# Editing a minibinder against a Hexamita inflata leucine-rich repeat domain

The starting design is a 69-residue minibinder with two helices and no reliably modelled position on its target, a leucine-rich repeat domain from Hexamita inflata. All structures and binding outcomes here are predictions, with no affinity measurements behind them.

Target sequence: MTCYKNALNSFTYRHDGSSFSESVLNQFGDYNFSRLNLEQFNVNDLHLNVLRLNLSHNNIFELNFVYCFPNIRVLNILDTLITDFECLKYLQKLRMLFVDEKYFDAVVQILGTDKRKRKIWINGKKLVI

Starting binder: QKLKIDIDEILDLVEKKFEEFLAANGKNKKSKKKKKKHSSSADVEVAAWIYNQYFPEFIEQFIREQEQQ

Structure prediction before any mutation:
Amino acid sequence: MTCYKNALNSFTYRHDGSSFSESVLNQFGDYNFSRLNLEQFNVNDLHLNVLRLNLSHNNIFELNFVYCFPNIRVLNILDTLITDFECLKYLQKLRMLFVDEKYFDAVVQILGTDKRKRKIWINGKKLVI
Amino acid sequence: QKLKIDIDEILDLVEKKFEEFLAANGKNKKSKKKKKKHSSSADVEVAAWIYNQYFPEFIEQFIREQEQQ
């Protein structure tokens, strides 16, 4: 199944009353695409306004979309098919990451190659890397 | 007057809340009898859920505080 930007914009909101709350959150950079049966997350443009991105519980397997979101502070990729996390190094402002526990050590190693110490939370554990 | 919201300040508040919840809830698994049906493997999912509950509340609080100024 292919998921396009327009489909992503229409799917995460319940359009009864709560969609207004999510629309306000989008204005502050919070985008939730969890549990949408996505197999691809295709991003066409650079989106500097995205600060929090939730893609958990989908069947996506590539992480290279993060190049379109350089300002992410919070990324949730729990329960996905991603296995290569090298792209996380490009998220210089990342503060909180949720990733399947089996990849915890690999992600810590990847983020530890950053030359600058940074405080980050991974899976609810605060790490100084 | 432009509303100026510093997302990183909001994240600082959410992180404090997260620390409070983890300290209150999180750490008796290993030191005790283990299995109390807290075997939901979702400890990480719960942390993600807690984080998502507080972010909008703090956004609204910041908006209210700026309007009072």
């Amino acid at each position: 199944m292919t998921c396009y930007k327009n489909a992503l914009n229409s799917f995460t909101y319940r359009h009864d009353g709560s969609s207004f709350s999510e629309s306000v959150l989008n204005q502050f950079g919070d985008y939730n695409f969890s549990r949408l049966n996505l197999e691809q997350f295709n991003v066409n443009d650079l989106h500097l306004n995205v600060l929090r991105l939730n893609l958990s519980h989908n069947n996506i397997f590539e992480l290279n979309f993060v190049y379109c979101f350089p300002n992410i502070r919070v990324l949730n990729i729990l329960d996905t098919l991603i296995t290569d996390f090298e792209c996380l190094k490009y998220l210089q402002k990342l503060r909180m990451l949720f990733v399947d526990e089996k990849y915890f050590d690999a992600v810590v190693q990847i983020l530890g190659t950053d030359k600058r110490k940074r405080k980050i939370w991974i899976n609810g554990k605060k790490l100084v890397i | 007057q432009k509303l100026k919201i510093d997302i990183d300040e909001i994240l600082d508040l959410v992180e404090k809340k997260f620390e409070e919840f983890l300290a209150a809830n999180g750490k008796n698994k290993k030191s005790k009898k283990k299995k109390k049906k807290h075997s939901s493997s979702a400890d990480v999912e719960v942390a993600a859920w807690i984080y998502n509950q507080y972010f909008p509340e703090f956004i609204e609080q910041f908006i209210r505080e700026q309007e009072q100024q």

Each mutant is made from, and compared with, the incumbent, the best design so far. Edits are always in the binder.

## I7→A + L22→M + F55→N

What happens when helix 1 takes alanine and methionine while helix 2 trades a ring for an amide?

Result: The mutant underperforms in silico. Neither design settles into a dependable pose, so contacts offer no explanation, and no single edit can be blamed.

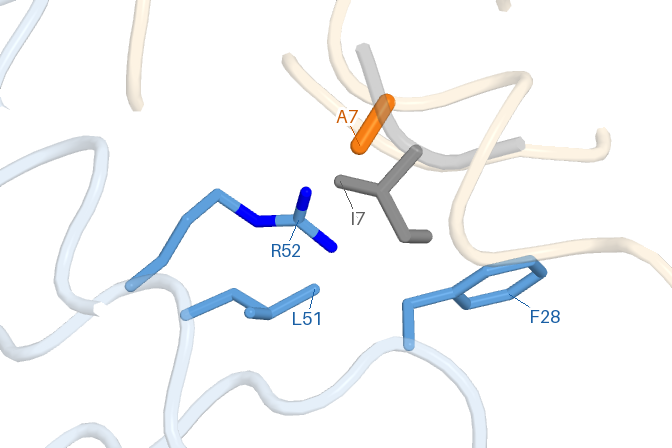
I7→A beside target F28, L51 and R52, with the old side chain gray, the new one orange and target residues blue. These views use one predicted model apiece and draw its polar contacts as dashes; only those that persist from model to model count as bonds in the text.

## F18→D

How does a small acid fare in place of a phenylalanine in helix 1?

Result: It is predicted to diminish binding. Aspartate offers less nonpolar surface and favors helices less, but with both poses uncertain, the cause is open.

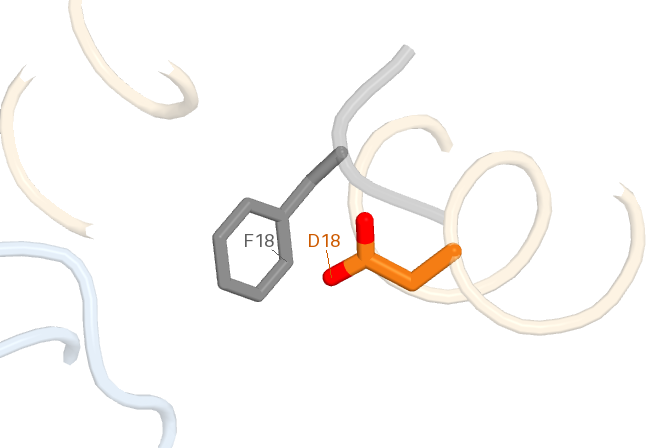
F18→D, with the old binder overlaid on the new pose and no target residue near enough to draw.

## F55→W

Does a larger ring in helix 2 matter?

Result: The prediction is about level. Tryptophan keeps the position aromatic, and the binder's placement stays unresolved.

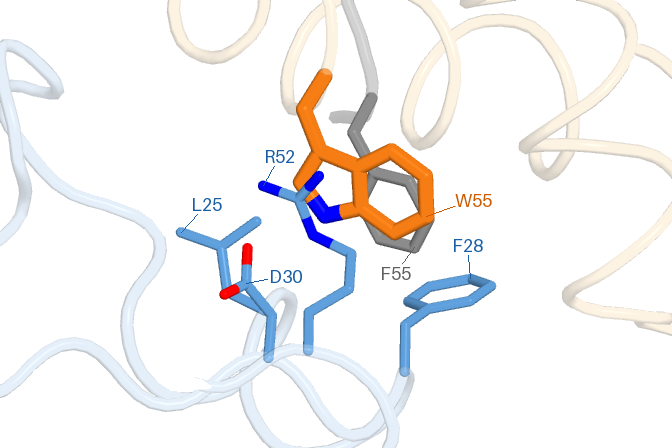
F55→W with target L25, F28, D30 and R52.

## V44→L

What does lengthening this helix 2 side chain do?

Result: Predicted binding hardly moves. Both residues are hydrophobic, and neither yields a trustworthy pose.

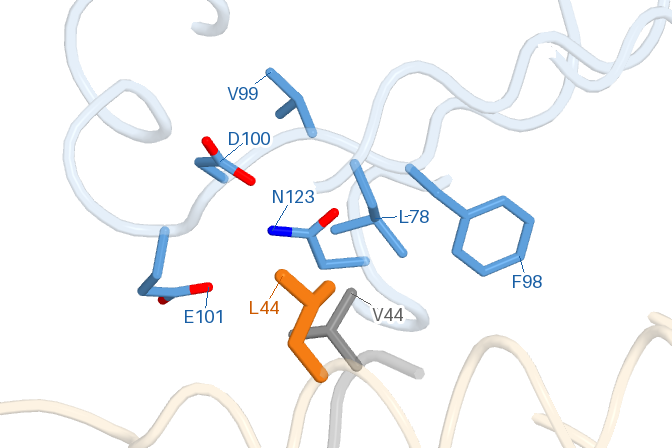
V44→L among target L78, F98, V99, D100, E101 and N123.

## E15→W

What follows when an acid in helix 1 becomes a bulky aromatic?

Result: This mutant comes out behind in the prediction. Losing the charge or adding bulk could be responsible, but there are no reliable contacts to consult.

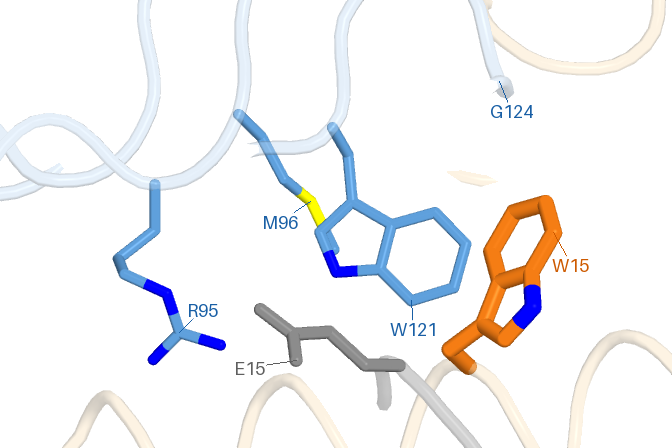
E15→W near target R95, M96, W121 and G124.

## F18→K

How does position 18 take a positive charge?

Result: The mutant is predicted to bind worse, and still lacks a clear pose. Since both charges lose, the position plausibly prefers a nonpolar side chain.

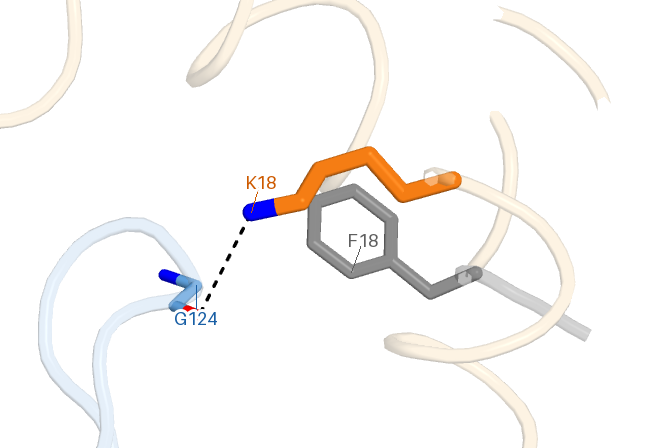
F18→K near target G124, with the old binder overlaid on the new pose.

## Y51→F

What is the effect of removing a hydroxyl from helix 2?

Result: The edit is predicted to boost binding and is kept. A credible pose appears, with F51 resting against target M96, F98 and W121. This greasy patch probably suits a plain ring, since burying a hydroxyl without a partner is costly.

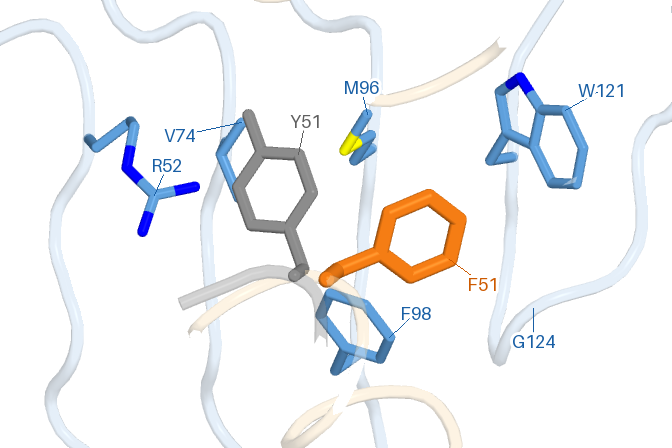
Y51→F amid target R52, V74, M96, F98, W121 and G124.

## D12→L

How does leucine compare with aspartate at this spot in helix 1?

Result: It falls far behind in the prediction. D12 forms a salt bridge with target R95, which leucine cannot do, and the mutant loses its defined pose. The charge pair likely helps hold the binder in place.

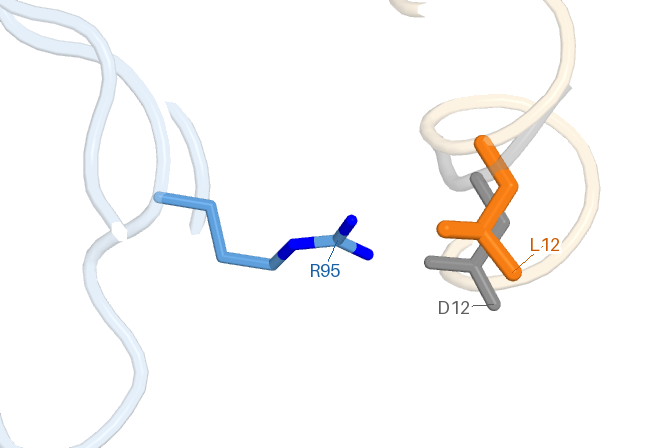
D12→L beside target R95.

## L3→Y

What does an aromatic residue do in the N-terminal loop?

Result: The mutant outperforms in silico by a wide margin and becomes the incumbent. L3 has no lasting contact, whereas Y3 lies against target F28, a natural partner for a ring.

The interface also shifts. Binder L11, V14 and F18 meet target M96, while binder E45 loses its hydrogen bond to target H57 and binder F55 leaves target R52. The benefit may therefore extend beyond the new ring contact.

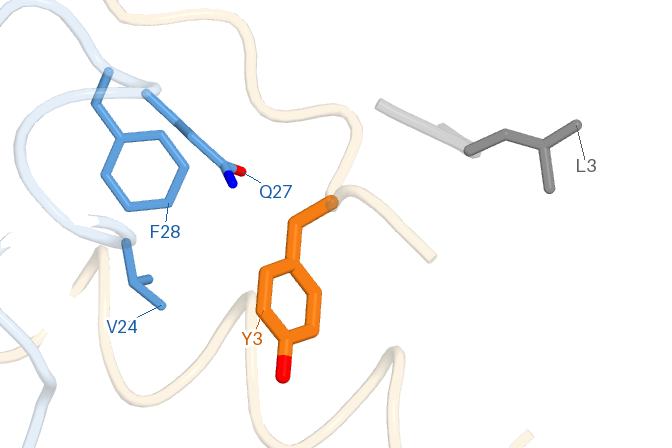
L3→Y by target V24, Q27 and F28, with the old binder overlaid on the new pose.

## V44→I

Does an extra carbon make a difference in this helix 2 residue?

Result: The mutant is predicted to bind worse. Both side chains touch target L78, E101 and N123. In the nearby binder loop, S39 leaves target E101, H38 packs and hydrogen-bonds there, and the K37 backbone bonds to target K125. These contacts do not explain the loss, nor can size alone, since leucine was neutral in the starting design.

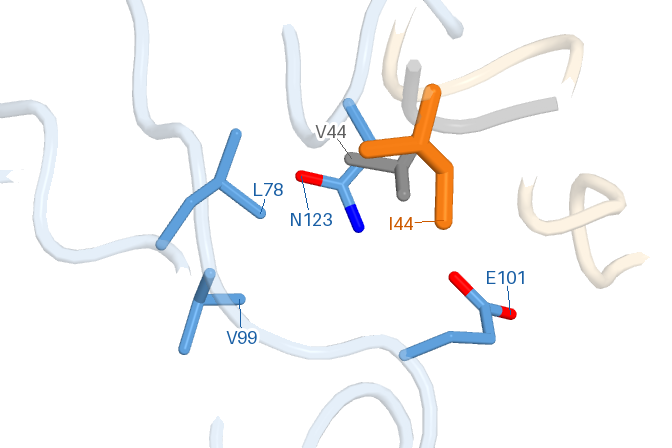
V44→I with target L78, V99, E101 and N123.

## P56→D

What happens when aspartate replaces a proline in helix 2?

Result: The mutant comes out ahead in the prediction and is carried forward. P56 makes no consistent contact, while D56 touches target F20. An acid is an unlikely partner for that ring, so relief of proline's constraint on the helix may matter more.

Elsewhere, binder E45 regains target H57, the binder S39 backbone bonds to target E101, and binder F51 picks up target W121. Binder V14 and F18 leave target M96, and F18 also leaves target F98.

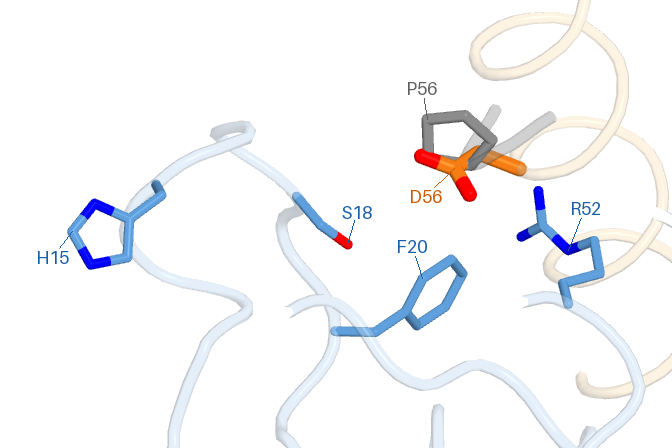
P56→D near target H15, S18, F20 and R52.

## E19→Q

What does neutralizing this helix 1 glutamate do?

Result: The two designs are roughly tied in silico, so E19 stays. Glutamine keeps the contact with target W121 but gives up the salt bridge to target K126, suggesting that this bridge contributes little.

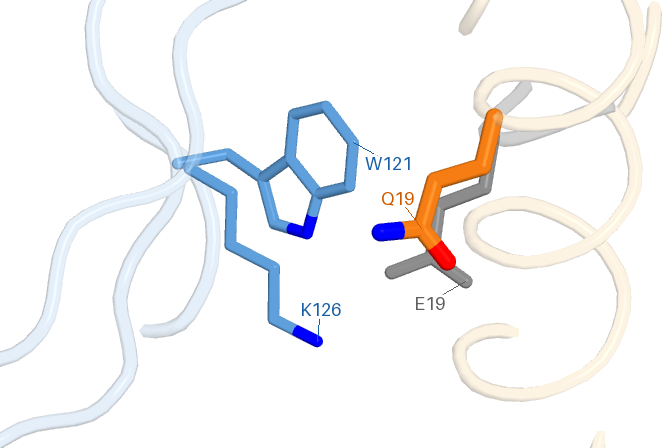
E19→Q beside target W121 and K126.

## K2→Y + D12→E + F62→Y

How do two new tyrosines and a longer acid fare together?

Result: Predicted binding is essentially unchanged, and none is kept. In the loop, Y2 leans on target Q27, which K2 only grazes. In helix 2, Y62 reaches target F28, where F62 has no stable partner. E12 preserves the bridge to target R95, consistent with charge being what counts there, though the edits could mask one another.

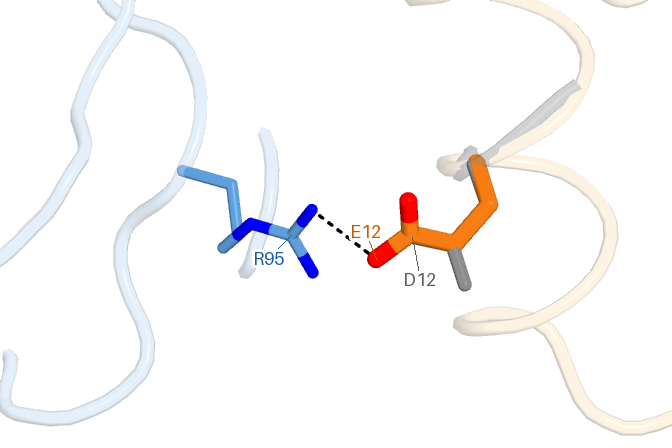
D12→E beside target R95.

## L22→M + S41→N + I59→F

What comes of methionine in helix 1 with asparagine and phenylalanine in helix 2?

Result: The combination is predicted to bind better, and all three edits join the incumbent. F59 keeps isoleucine's contacts with target F20 and F28 and adds V24 and L25, plausibly covering this hydrophobic patch more fully. Unlike the unengaged S41, N41 fits against target L78 and D100 and hydrogen-bonds to the E101 backbone. M22 loses leucine's faint contact with target W121 and G124.

Binder I7 replaces binder I63 against target F28, binder V44 reaches target F98, and binder E45 pairs with target R35. The binder S39 backbone bond disappears. No edit can be credited alone.

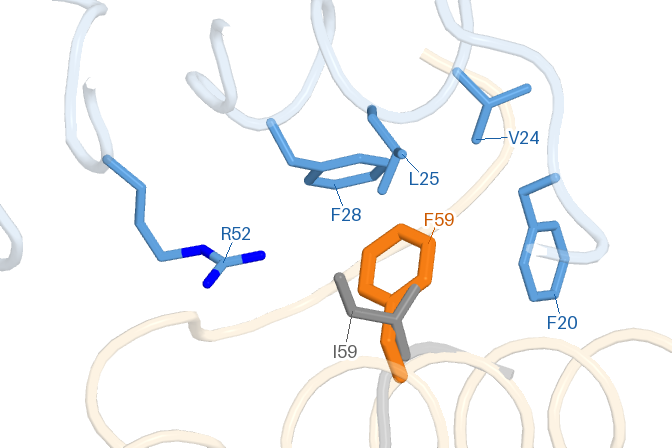
I59→F among target F20, V24, L25, F28 and R52.

## Q53→K

Does adding a positive charge here in helix 2 matter?

Result: The prediction shows no real change, and Q53 remains. Glutamine just brushes target D16, and lysine forms no persistent contact despite its complementary charge.

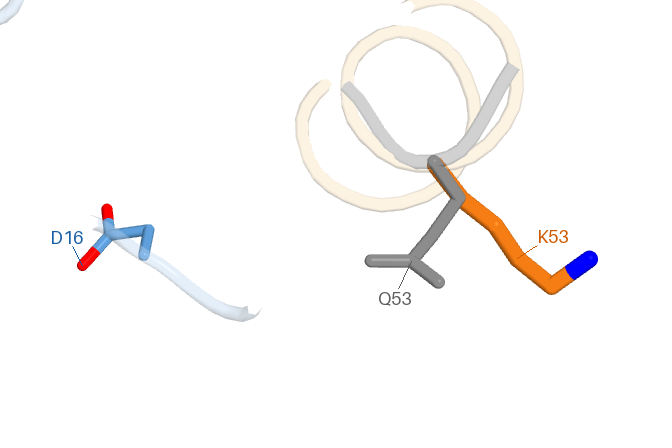
Q53→K near target D16.

## E19→Q

How does this amide fare in the present incumbent?

Result: Again the modelled outcome is about even, and E19 stays. The contact with target W121 survives and the bridge to target K126 goes, reinforcing the inference that this charge is dispensable.

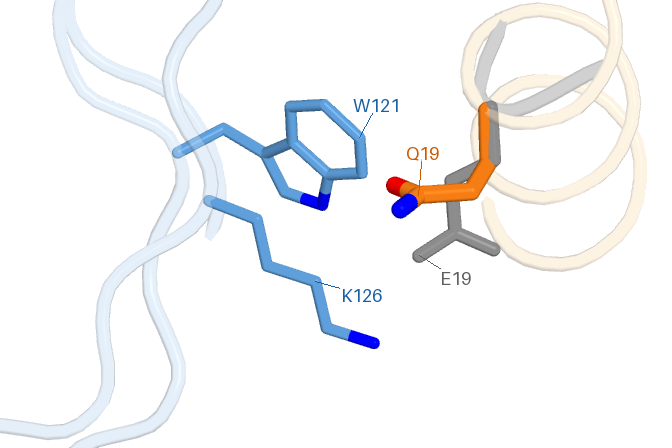
E19→Q with target W121 and K126.

## S40→K

What does lysine do in the loop before helix 2?

Result: It leaves predicted binding much the same and is not adopted. Both residues merely skim target E101, so no new charge pair forms. The bridge from binder E45 to target R35 is lost without evident net cost.

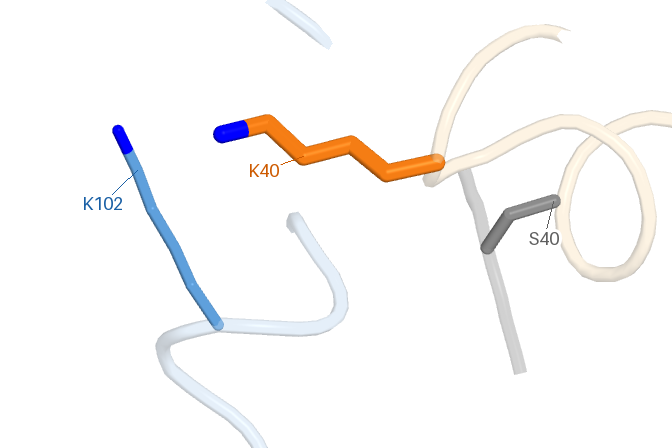
S40→K near target K102.

## The best design and what the target wants

The overall best carries L3→Y + L22→M + S41→N + Y51→F + P56→D + I59→F. It has a confidently modelled interface and is predicted to bind far better than the start.

Final binder: QKYKIDIDEILDLVEKKFEEFMAANGKNKKSKKKKKKHSSNADVEVAAWIFNQYFDEFFEQFIREQEQQ

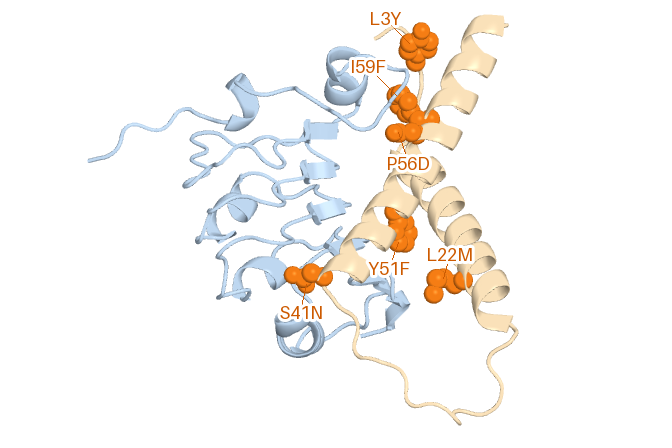
The final complex, with the target pale blue, the binder pale orange and side chains that differ from the start as orange spheres.

The predictions favor covering two hydrophobic patches. At target M96, F98 and W121, binder position 51 prefers phenylalanine to tyrosine, with L11, F18, V44 and A48 packing around it. At target F20, V24, L25 and F28, they favor an aromatic at binder position 3, supported by I5, I7, F59 and I63.

They also favor an acid at binder position 12, which joins D8 and E15 in pairing with target R95. Binder N41 and E45 supply polar contacts to the target E101 backbone, H57 and R35, though N41, like F59, was tested only in combination. Aspartate is preferred to proline at 56, perhaps for structural reasons, since it keeps no steady contact in the final model.

The predictions argue most strongly against leucine at 12, and also against isoleucine at 44. Charges at 18 and tryptophan at 15 look unfavorable too, although those tests lacked reliable poses. Neutralizing position 19 or placing lysine at 40 or 53 is expected to change little.